Remodelling a nanobody surface against the adaptor protein ClpS

The target is ClpS from an Armatimonadota bacterium, an ATP-dependent Clp protease adaptor; proteins of this family help deliver selected substrates to the Clp protease for degradation. The sequence used may be a single domain of the full protein.

Target sequence: MSVAEMRTGTATDERQDTGTDAGLTLPRKVVLHNCSCHTFQQVIVALVKSLNMSTDQAEQLAWMVHLTGAAVVYEGDVERCELIASQIEAWAGPGSTGLPLKVTVEE

The site combines helical and loop surface. The helices contribute F40, Q41 and I44, then T55, D56, E59, Q60, W63, H66 and L67; the loops contribute S36, C37, H38, T39 and S96. It therefore offers a binder aromatic and aliphatic surface (F40, I44, W63, L67) beside two acidic side chains (D56, E59) and several polar groups.

The binder is a nanobody, a single antibody domain that recognises its target mainly through three loops, CDR1 to CDR3. Its residues are numbered sequentially along the chain, not by an antibody scheme.

Starting binder sequence: QVQLVESGGGLVQAGGSLRLSCAASGSTSTIIGTGWYRQAPGKERELVAAIQSRGGRTYYADSVKGRFTISRDNAKNTVYLQMNSLKPEDTAVYYCAAYTLTAPKPYWGQGTQVTVSS

Computed backbone of the complex, before any changes:
């Protein structure tokens, strides 16, 4: 067991295999995708609650998602990204079609 | 509810300019953004430009960047599309759309025709 496995719980580094292999451990991206199934209010609430961003920041991101089809809302390690994506889906709830808000974790 | 009225369309020679207006009425305080779309005969409606109500962030389609400018006048609840260096390919019916906080779909105007002659 190495000291690298004794994580300090800092917000910048949850876990690293080697700490030097940026190509294989590239940050992941949480990507929010546009749909006509959720209101801006639902999306804004989901972003504020999941990412602790300001309402103004969340509105700007929701607007970007609408205009360009998708936007990166978070970048970090894969485990954090998967948690955030799950939280976004949970806070947004089902849309008008009954389906969840589309959130992916991408390279 | 929100009602939108477009104006400013017409016939113009290539290279010319037009300014479109989208006047909003009704529950205008709920509008978070406004977009200009266009639809040419036989084609699908496409987003041309958009502006966020708060902060004024803008978006432009690649085909119009550098030629079109979207702006808004908060006091008049009106969004403008300044169209410069017009090309025959810009010929279409132009629609404004208002996006509100609580409705999943936008409100649409009835459209204004823009015809660019070569």
């Amino acid at each position: 067991m190495s000291v690298a496995e004794m994580r300090t719980g800092t917000a910048t580094d949850e876990r690293q295999d080697t700490g030097t292999d940026a190509g294989l451990t590239l940050p992941r991206k949480v990507v929010l995708h546009n749909c006509s199934c959720h209101t801006f209010q639902q999306v804004i609430v989901a972003l504020v609650k999941s990412l602790n961003m300001s309402t103004d920041q969340a509105e700007q991101l929701a607007w970007m998602v609408h205009l360009t089809g998708a936007a990166v809302v978070y970048e970090g390690d894969v485990e954090r990204c998967e948690l955030i994506a799950s939280q976004i889906e949970a806070w947004a709830g089902p849309g008008s079609t009954g389906l969840p808000l589309k959130v992916t974790v991408e390279e | 509810q929100v009602q939108l009225v477009e104006s400013g369309g017409g016939l113009v020679q290539a290279g010319g300019s037009l300014r479109l207006s989208c006047a909003a009425s009704g529950s205008t305080s709920t509008i978070i953004g406004t977009g200009w779309y266009r639809q040419a005969p036989g084609k699908e409606r496409e987003l041309v430009a958009a502006i966020q109500s708060r902060g004024g962030r803008t978006y432009y389609a690649d085909s119009v960047k550098g030629r079109f400018t979207i702006s808004r006048d908060n006091a008049k609840n009106t969004v403008y599309l300044q169209m410069n260096s017009l090309k025959p390919e810009d010929t279409a019916v132009y629609y404004c759309a208002a996006y509100t906080l609580t409705a999943p779909k936008p409100y649409w105007g009835q459209g204004t025709q823009v015809t660019v002659s070569s």

In the starting model, I32 of CDR1 lay against the target's F40 and E59. In CDR2, A50 touched L67, Q52 touched Q60 and W63, R54 formed a salt bridge with D56, R57 met Q60, and Y59 met L67 and T68. In CDR3, Y99 contacted F40, W63 and H66 and hydrogen-bonded to H66; L101 lay on F40 and Q41 while its backbone hydrogen-bonded to theirs; and P104 rested on T39. Both the structures and the verdicts below were computed, not measured: each mutant was judged from its predicted complex with the target. Each was built from the best design so far, which at the outset was the starting binder.

1. The Q52→M mutant was scored, and the substitution was predicted to be inconsequential. Position 52 is in CDR2, where the binder's glutamine had contacted the target's Q60 and W63. Methionine kept both neighbours and added contact with E59. A flexible, nonpolar side chain was apparently as acceptable here as a polar one, perhaps because much of the contact is with the tryptophan. The best design so far remained the starting binder.

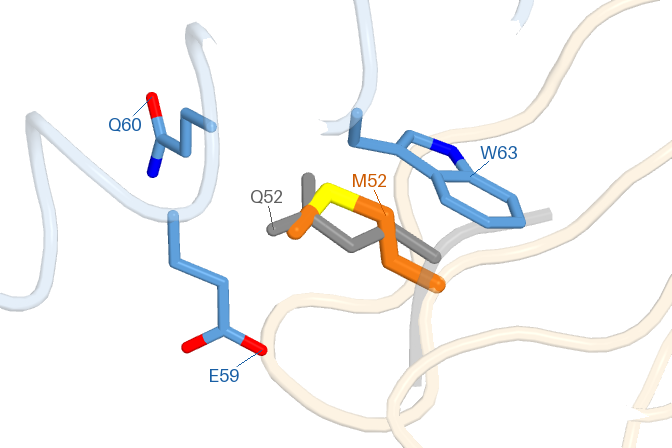
The Q52→M substitution in close-up, with the old side chain in gray, the new one in orange and the target's E59, Q60 and W63 in blue. Here and below, any dashes link polar atoms that lie close in one sampled model; the text follows the consensus of the predictions, so the two can differ.

2. For the variant Y59→L + L101→F, affinity was predicted to decrease relative to the best design so far. Y59, in CDR2, had touched the target's L67 and T68; L101, in CDR3, had covered F40 and Q41 and paired with them through its backbone. The model placed neither new side chain reliably, so their contacts are unknown. Phenylalanine is bulkier than leucine and may have fitted poorly, but the pair was not separated. Neither substitution was kept.

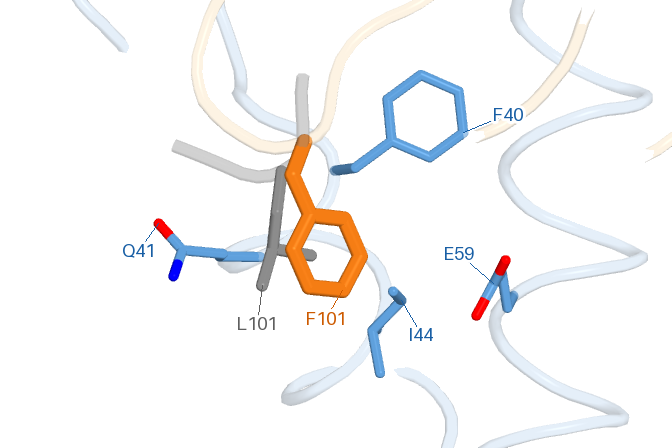
The L101→F substitution beside the target's F40, Q41, I44 and E59.

3. Note on R54→G: predicted binding went down, and by a large margin. This CDR2 arginine had formed a salt bridge with the target's D56. Glycine has no side chain with which to replace it, and its position was not modelled with confidence. Since this was the only substitution, the loss belongs to it, and the likeliest reason is the missing positive charge beside an acidic patch. R54 stayed in the design.

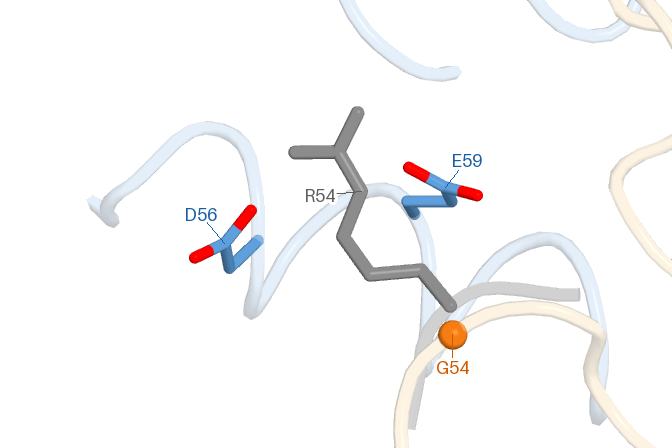
The R54→G substitution beside the target's D56 and E59.

4. With T34→S + Y99→V + L101→V in place, the binder was predicted to underperform the best design so far by a wide margin. T34, in CDR1, had only grazed the target's W63. The two CDR3 residues had done more: Y99 contacted F40, W63 and H66 and hydrogen-bonded to H66, while L101 covered F40 and Q41. None of the replacements was placed reliably. Valine has neither an aromatic ring nor a hydroxyl, which could account for part of the loss at position 99, though the three changes cannot be ranked. All were dropped.

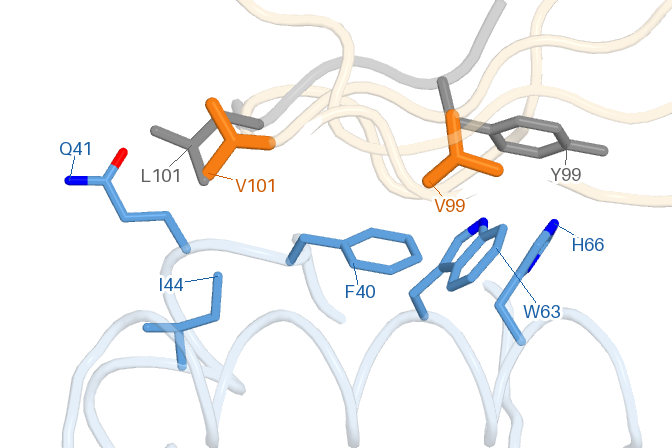
The Y99→V and L101→V substitutions beside the target's F40, Q41, I44, W63 and H66.

5. In the presence of Q52→A + R54→S + T102→D, modelled binding to the target appeared diminished. Q52 and R54 are CDR2 residues that had engaged Q60 and W63, and D56, respectively; T102, in CDR3, had brushed T39 and Q41. The new side chains had no dependable positions. Serine is uncharged and cannot form the salt bridge that arginine made, a plausible contribution to the result, but the other two changes may also have mattered. The best design so far was unchanged.

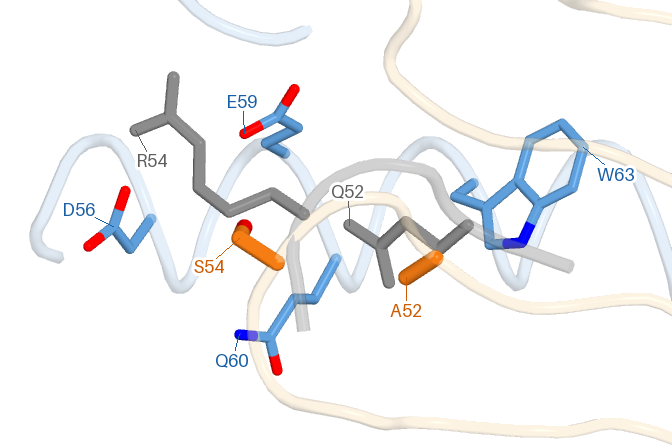
The Q52→A and R54→S substitutions beside the target's D56, E59, Q60 and W63.

6. Mutant I51→P + L101→N: target binding was predicted to be greatly diminished. I51, in CDR2, had made only slight contact with W63, whereas L101 in CDR3 had lain on F40 and Q41. Neither replacement was confidently placed. Asparagine is polar where leucine had offered a nonpolar surface to the target's phenylalanine, which may have been costly; proline can also disturb a backbone, so the blame cannot be assigned. Both substitutions were discarded.

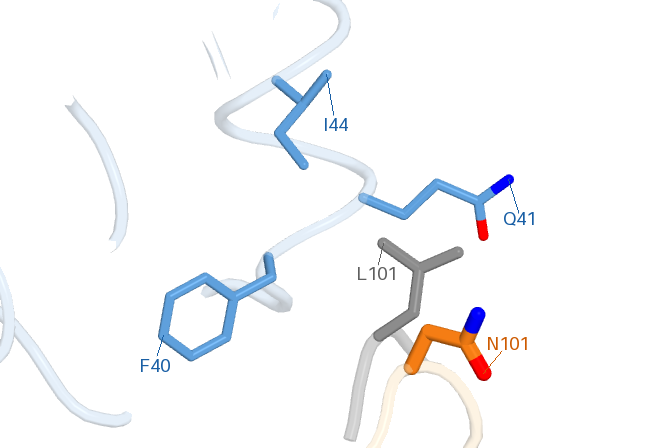
The L101→N substitution, laid onto the earlier design's pose, beside the target's F40, Q41 and I44.

7. The I32→R + Y99→N mutant was scored, and the pair was predicted to be detrimental. I32, in CDR1, had rested on the target's F40 and E59; Y99, in CDR3, had met F40, W63 and H66 and hydrogen-bonded to H66. The model gave no trustworthy position for either new residue. Both changes put a more polar side chain near F40, a reasonable but unproven explanation. The starting binder was still the best design so far.

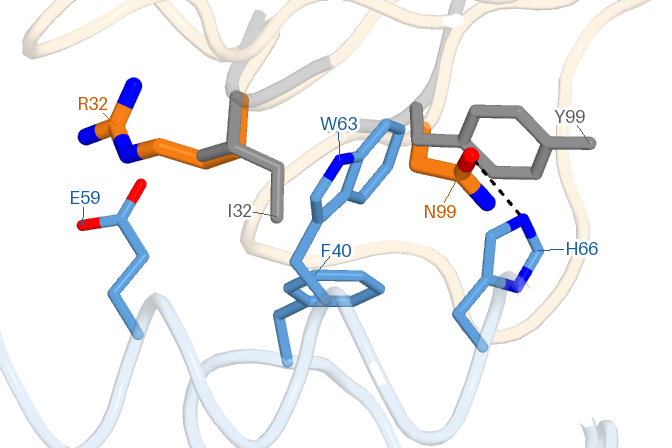
The I32→R and Y99→N substitutions beside the target's F40, E59, W63 and H66.

8. For the variant A50→T + T102→I, affinity was predicted to decrease strongly relative to the best design so far. A50, in CDR2, had touched the target's L67, and T102, in CDR3, had skimmed T39 and Q41. Neither new side chain was reliably located. Threonine is larger and more polar than alanine, which may not have suited the contact with leucine, but the pair leaves the cause open. Neither change was carried forward.

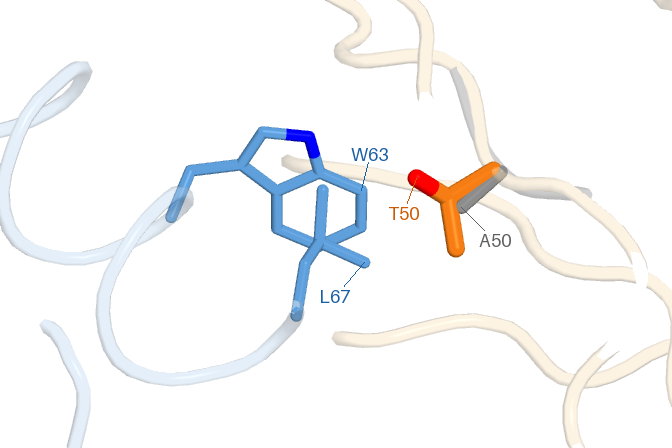
The A50→T substitution, laid onto the earlier design's pose, beside the target's W63 and L67.

9. Note on T34→V + R54→S: predicted binding went down. T34 had barely met W63 from CDR1, while R54 had paired with the target's D56 from CDR2. Both replacements were left without a confident position. Losing the arginine's charge is again the simplest inference, although valine at 34 was not tested by itself. The best design so far kept T34 and R54.

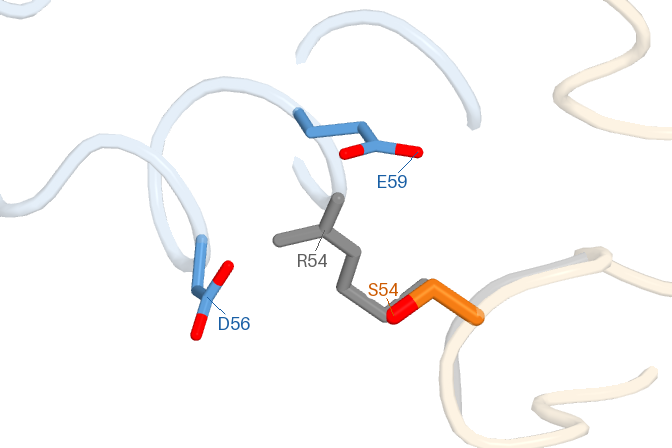
The R54→S substitution beside the target's D56 and E59.

10. With Q52→M + G55→L + T102→D in place, the binder was predicted to outbind the best design so far. In CDR2, M52 touched E59, Q60 and W63, where glutamine had touched only the last two, and L55 reached D56, where glycine had made no steady contact. In CDR3, D102 grazed T39 much as threonine had, but no longer Q41. Elsewhere, L47 gained L67, Y59 gained M64, and P104 exchanged T39 for C37, while I32 lost E59. The added leucine side chain may have helped by covering more of the target, but the three effects were not separated. All three substitutions were carried forward.

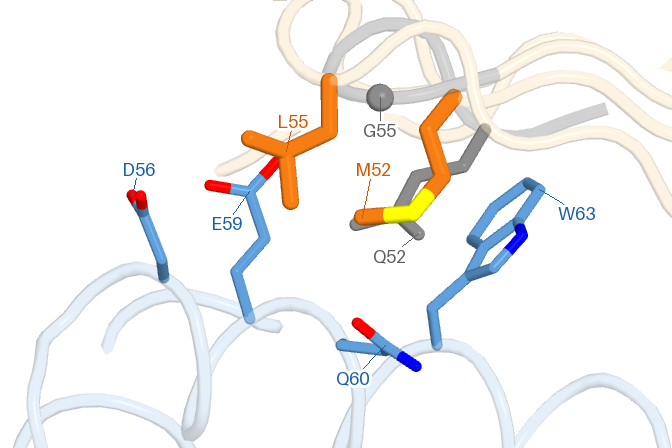
The Q52→M and G55→L substitutions beside the target's D56, E59, Q60 and W63.

11. In the presence of G33→D, predicted binding to the target appeared enhanced. G33, in CDR1, had only skimmed W63; the new aspartate lay against W63 and hydrogen-bonded to both W63 and H66. R57 also gained W63 and P104 regained T39, while L47 and A50 lost L67 and Y59 lost M64. Because this change was made alone, the gain belongs to it, probably through the polar side chain that glycine lacks. D33 joined the best design so far.

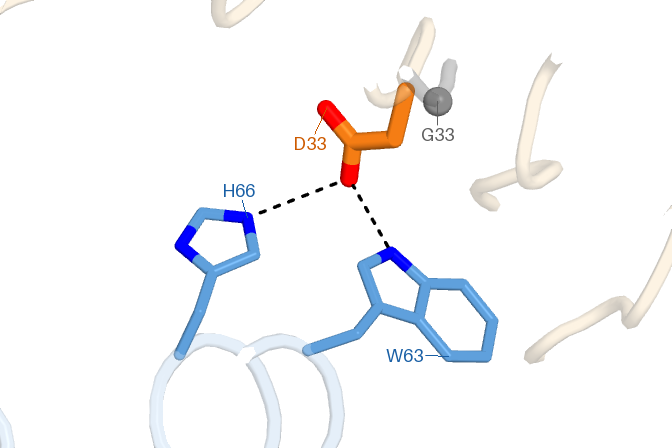
The G33→D substitution beside the target's W63 and H66.

12. Mutant M52→W + R54→Y: target binding was predicted to be greatly diminished. Both positions are in CDR2. M52 had contacted E59, Q60 and W63, and R54 by now formed salt bridges with both D56 and E59. Neither aromatic replacement was placed with confidence. Tyrosine lacks arginine's positive charge, which probably hurt, though the bulk of tryptophan may also have contributed. M52 and R54 were retained.

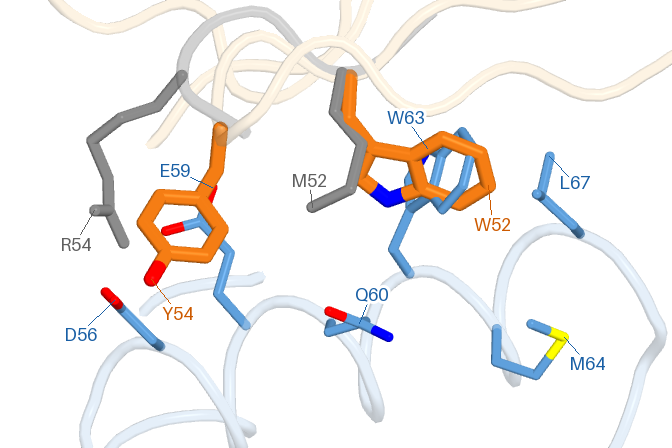
The M52→W and R54→Y substitutions, laid onto the earlier design's pose, beside the target's D56, E59, Q60, W63, M64 and L67.

13. The R54→S + A103→S mutant was scored, and the pair was predicted to be detrimental. This time the model resolved the new contacts: S54 kept a hydrogen bond to the target's E59 but lost the salt bridges to D56 and E59. At 103, in CDR3, serine grazed T39 just as alanine had. The contacts therefore point towards position 54, where a neutral hydrogen bond seems a poor substitute for paired charges. Neither substitution was kept.

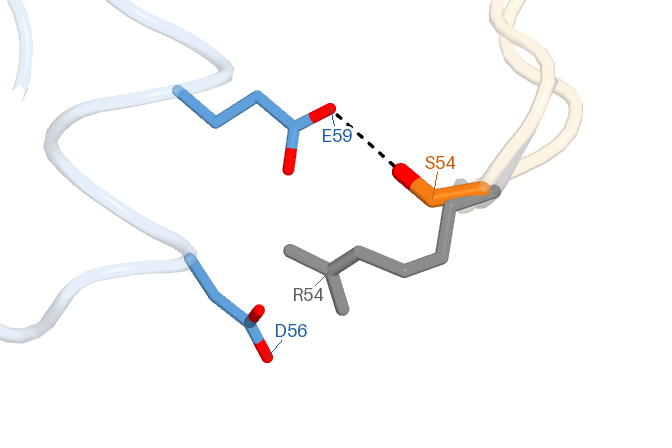
The R54→S substitution beside the target's D56 and E59.

14. For the variant P104→I + K105→E, affinity was predicted to increase relative to the best design so far. Both residues are in CDR3. P104 had touched C37 and T39; I104 touched those and H38 as well. K105 had merely brushed S36, and E105 made no steady contact. D33 lost its hydrogen bond to H66 but kept the one to W63. The wider nonpolar contact of isoleucine is a likely source of the gain, although the charge reversal at 105 was not tested separately. Both changes were carried forward.

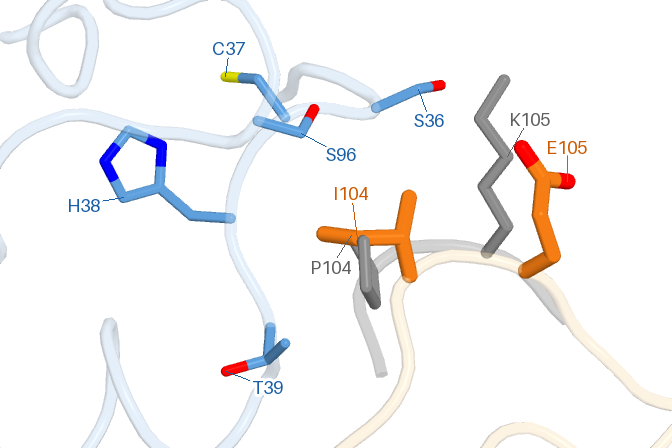
The P104→I and K105→E substitutions beside the target's S36, C37, H38, T39 and S96.

15. Note on T34→I + Y59→T: predicted binding went up. At 34, in CDR1, neither threonine nor isoleucine made steady contact with the target. At 59, in CDR2, threonine touched W63 and L67, the same residues tyrosine had touched. The one contact gained was between I32 and E59. These contacts do little to explain the improvement, and the two changes were not separated. Both entered the best design so far.

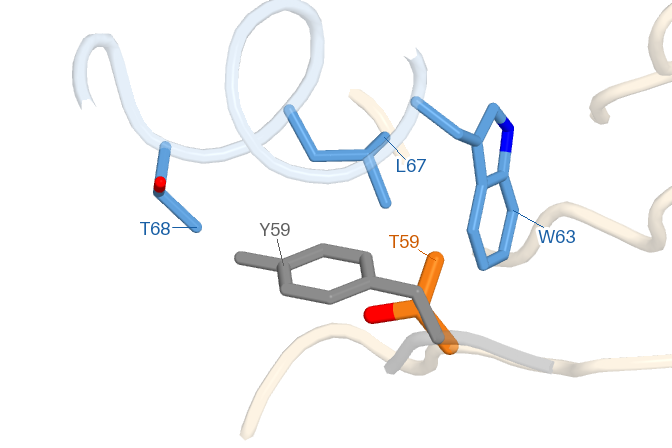
The Y59→T substitution beside the target's W63, L67 and T68.

16. With R57→A + Y99→M + I104→T in place, the binder was predicted to underperform the best design so far. In CDR2, A57 still met W63 but lost arginine's hydrogen bond to Q60. In CDR3, M99 touched F40 and H66 as tyrosine had. T104 gave up C37, kept H38 and T39, and gained contact with S36, including a hydrogen bond to its backbone. The lost hydrogen bond at 57 may have contributed, but the three changes cannot be told apart. All were rejected.

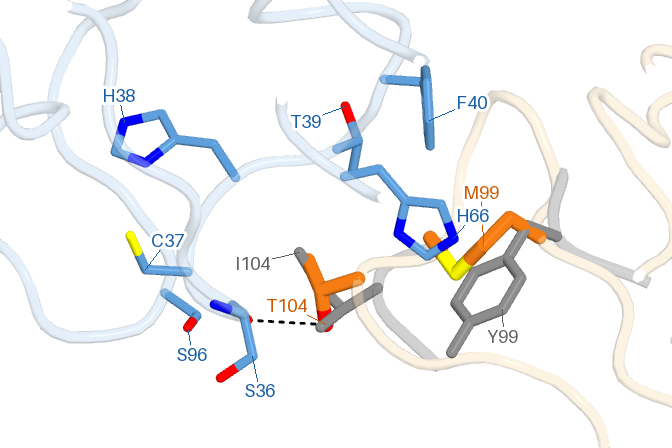
The Y99→M and I104→T substitutions beside the target's S36, C37, H38, T39, F40, H66 and S96.

17. In the presence of M52→R, modelled binding to the target appeared greatly diminished. On paper the CDR2 contacts looked richer: R52 still met E59, Q60 and W63, and added a salt bridge with E59 and a hydrogen bond to Q60. The contacts do not explain the loss, which belongs to this one substitution. M52 was kept.

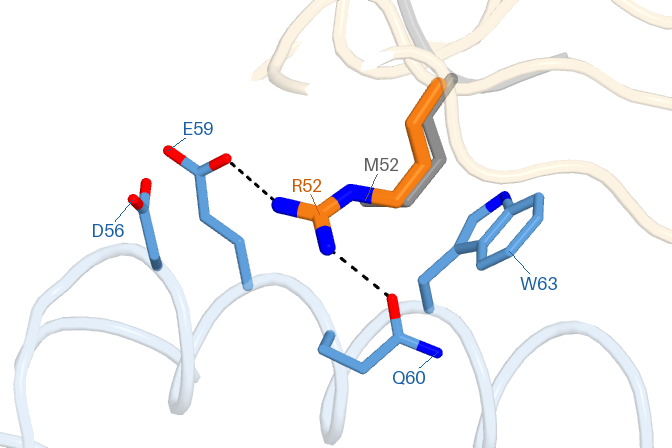
The M52→R substitution beside the target's D56, E59, Q60 and W63.

18. Mutant L55→G + I104→P: target binding was predicted to be greatly diminished. These changes restored the starting residues at both positions. L55, in CDR2, had covered D56, E59 and Q60; glycine made no steady contact. I104, in CDR3, had rested on C37, H38 and T39; proline only grazed them and S36. Both steps removed nonpolar contact, a likely reason for the loss, though their shares are unknown. L55 and I104 stayed.

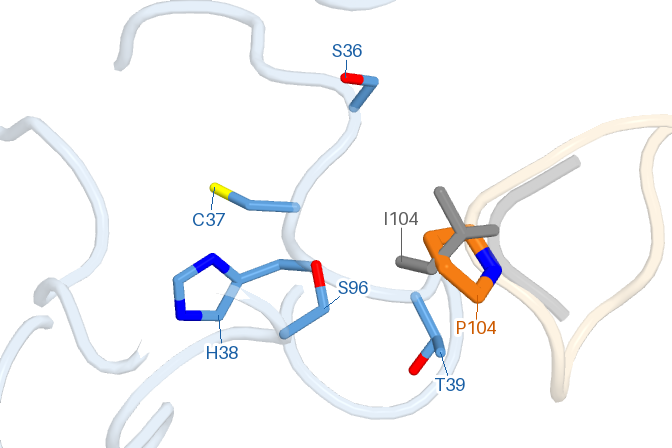
The I104→P substitution beside the target's S36, C37, H38, T39 and S96.

The overall best was therefore the design reached with T34→I + Y59→T. It differed from the starting binder by G33→D, T34→I, Q52→M, G55→L, Y59→T, T102→D, P104→I and K105→E, and was predicted to bind far better than that binder. Its interface was modelled with confidence.

Final binder sequence: QVQLVESGGGLVQAGGSLRLSCAASGSTSTIIDIGWYRQAPGKERELVAAIMSRLGRTTYADSVKGRFTISRDNAKNTVYLQMNSLKPEDTAVYYCAAYTLDAIEPYWGQGTQVTVSS

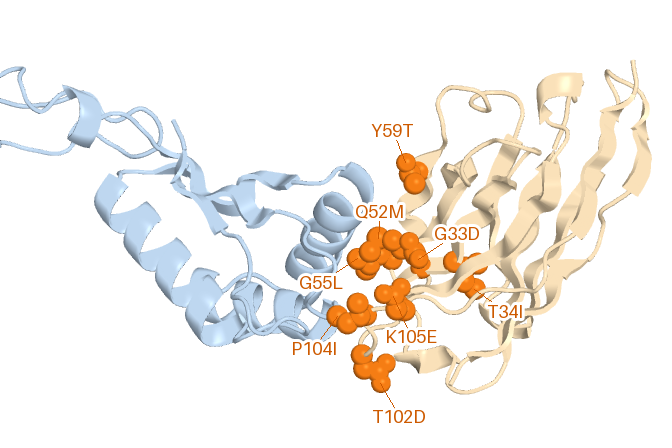
The whole final complex, with the target in pale blue, the binder in pale orange and the side chains that differ from the starting binder shown as orange spheres.

What the predictions favor for this target is a positive charge facing its acidic pair, surrounded by nonpolar contact. The clearest requirement is arginine at 54, set against D56 and E59: glycine alone was far worse, and every mutant with serine or tyrosine there also lost. Aspartate at 33, beside W63, is the clearest gain, since it was tested alone.

Position 52 suits methionine, which alone matched glutamine. Arginine should be avoided there despite its apparent contacts; alanine and tryptophan appeared only in losing mutants that also altered R54. Leucine at 55 and isoleucine at 104 are favored for their nonpolar contact with the D56 to Q60 stretch and the C37 to T39 loop, but neither was tested alone.

Leucine at 101, tyrosine at 99, isoleucine at 32 and arginine at 57 are best left in place. Every mutant that changed them lost, though always with other substitutions present. Isoleucine at 34 and threonine at 59 are acceptable as a pair, for reasons the contacts do not show. The broader caution is that an added salt bridge or hydrogen bond does not guarantee better predicted binding.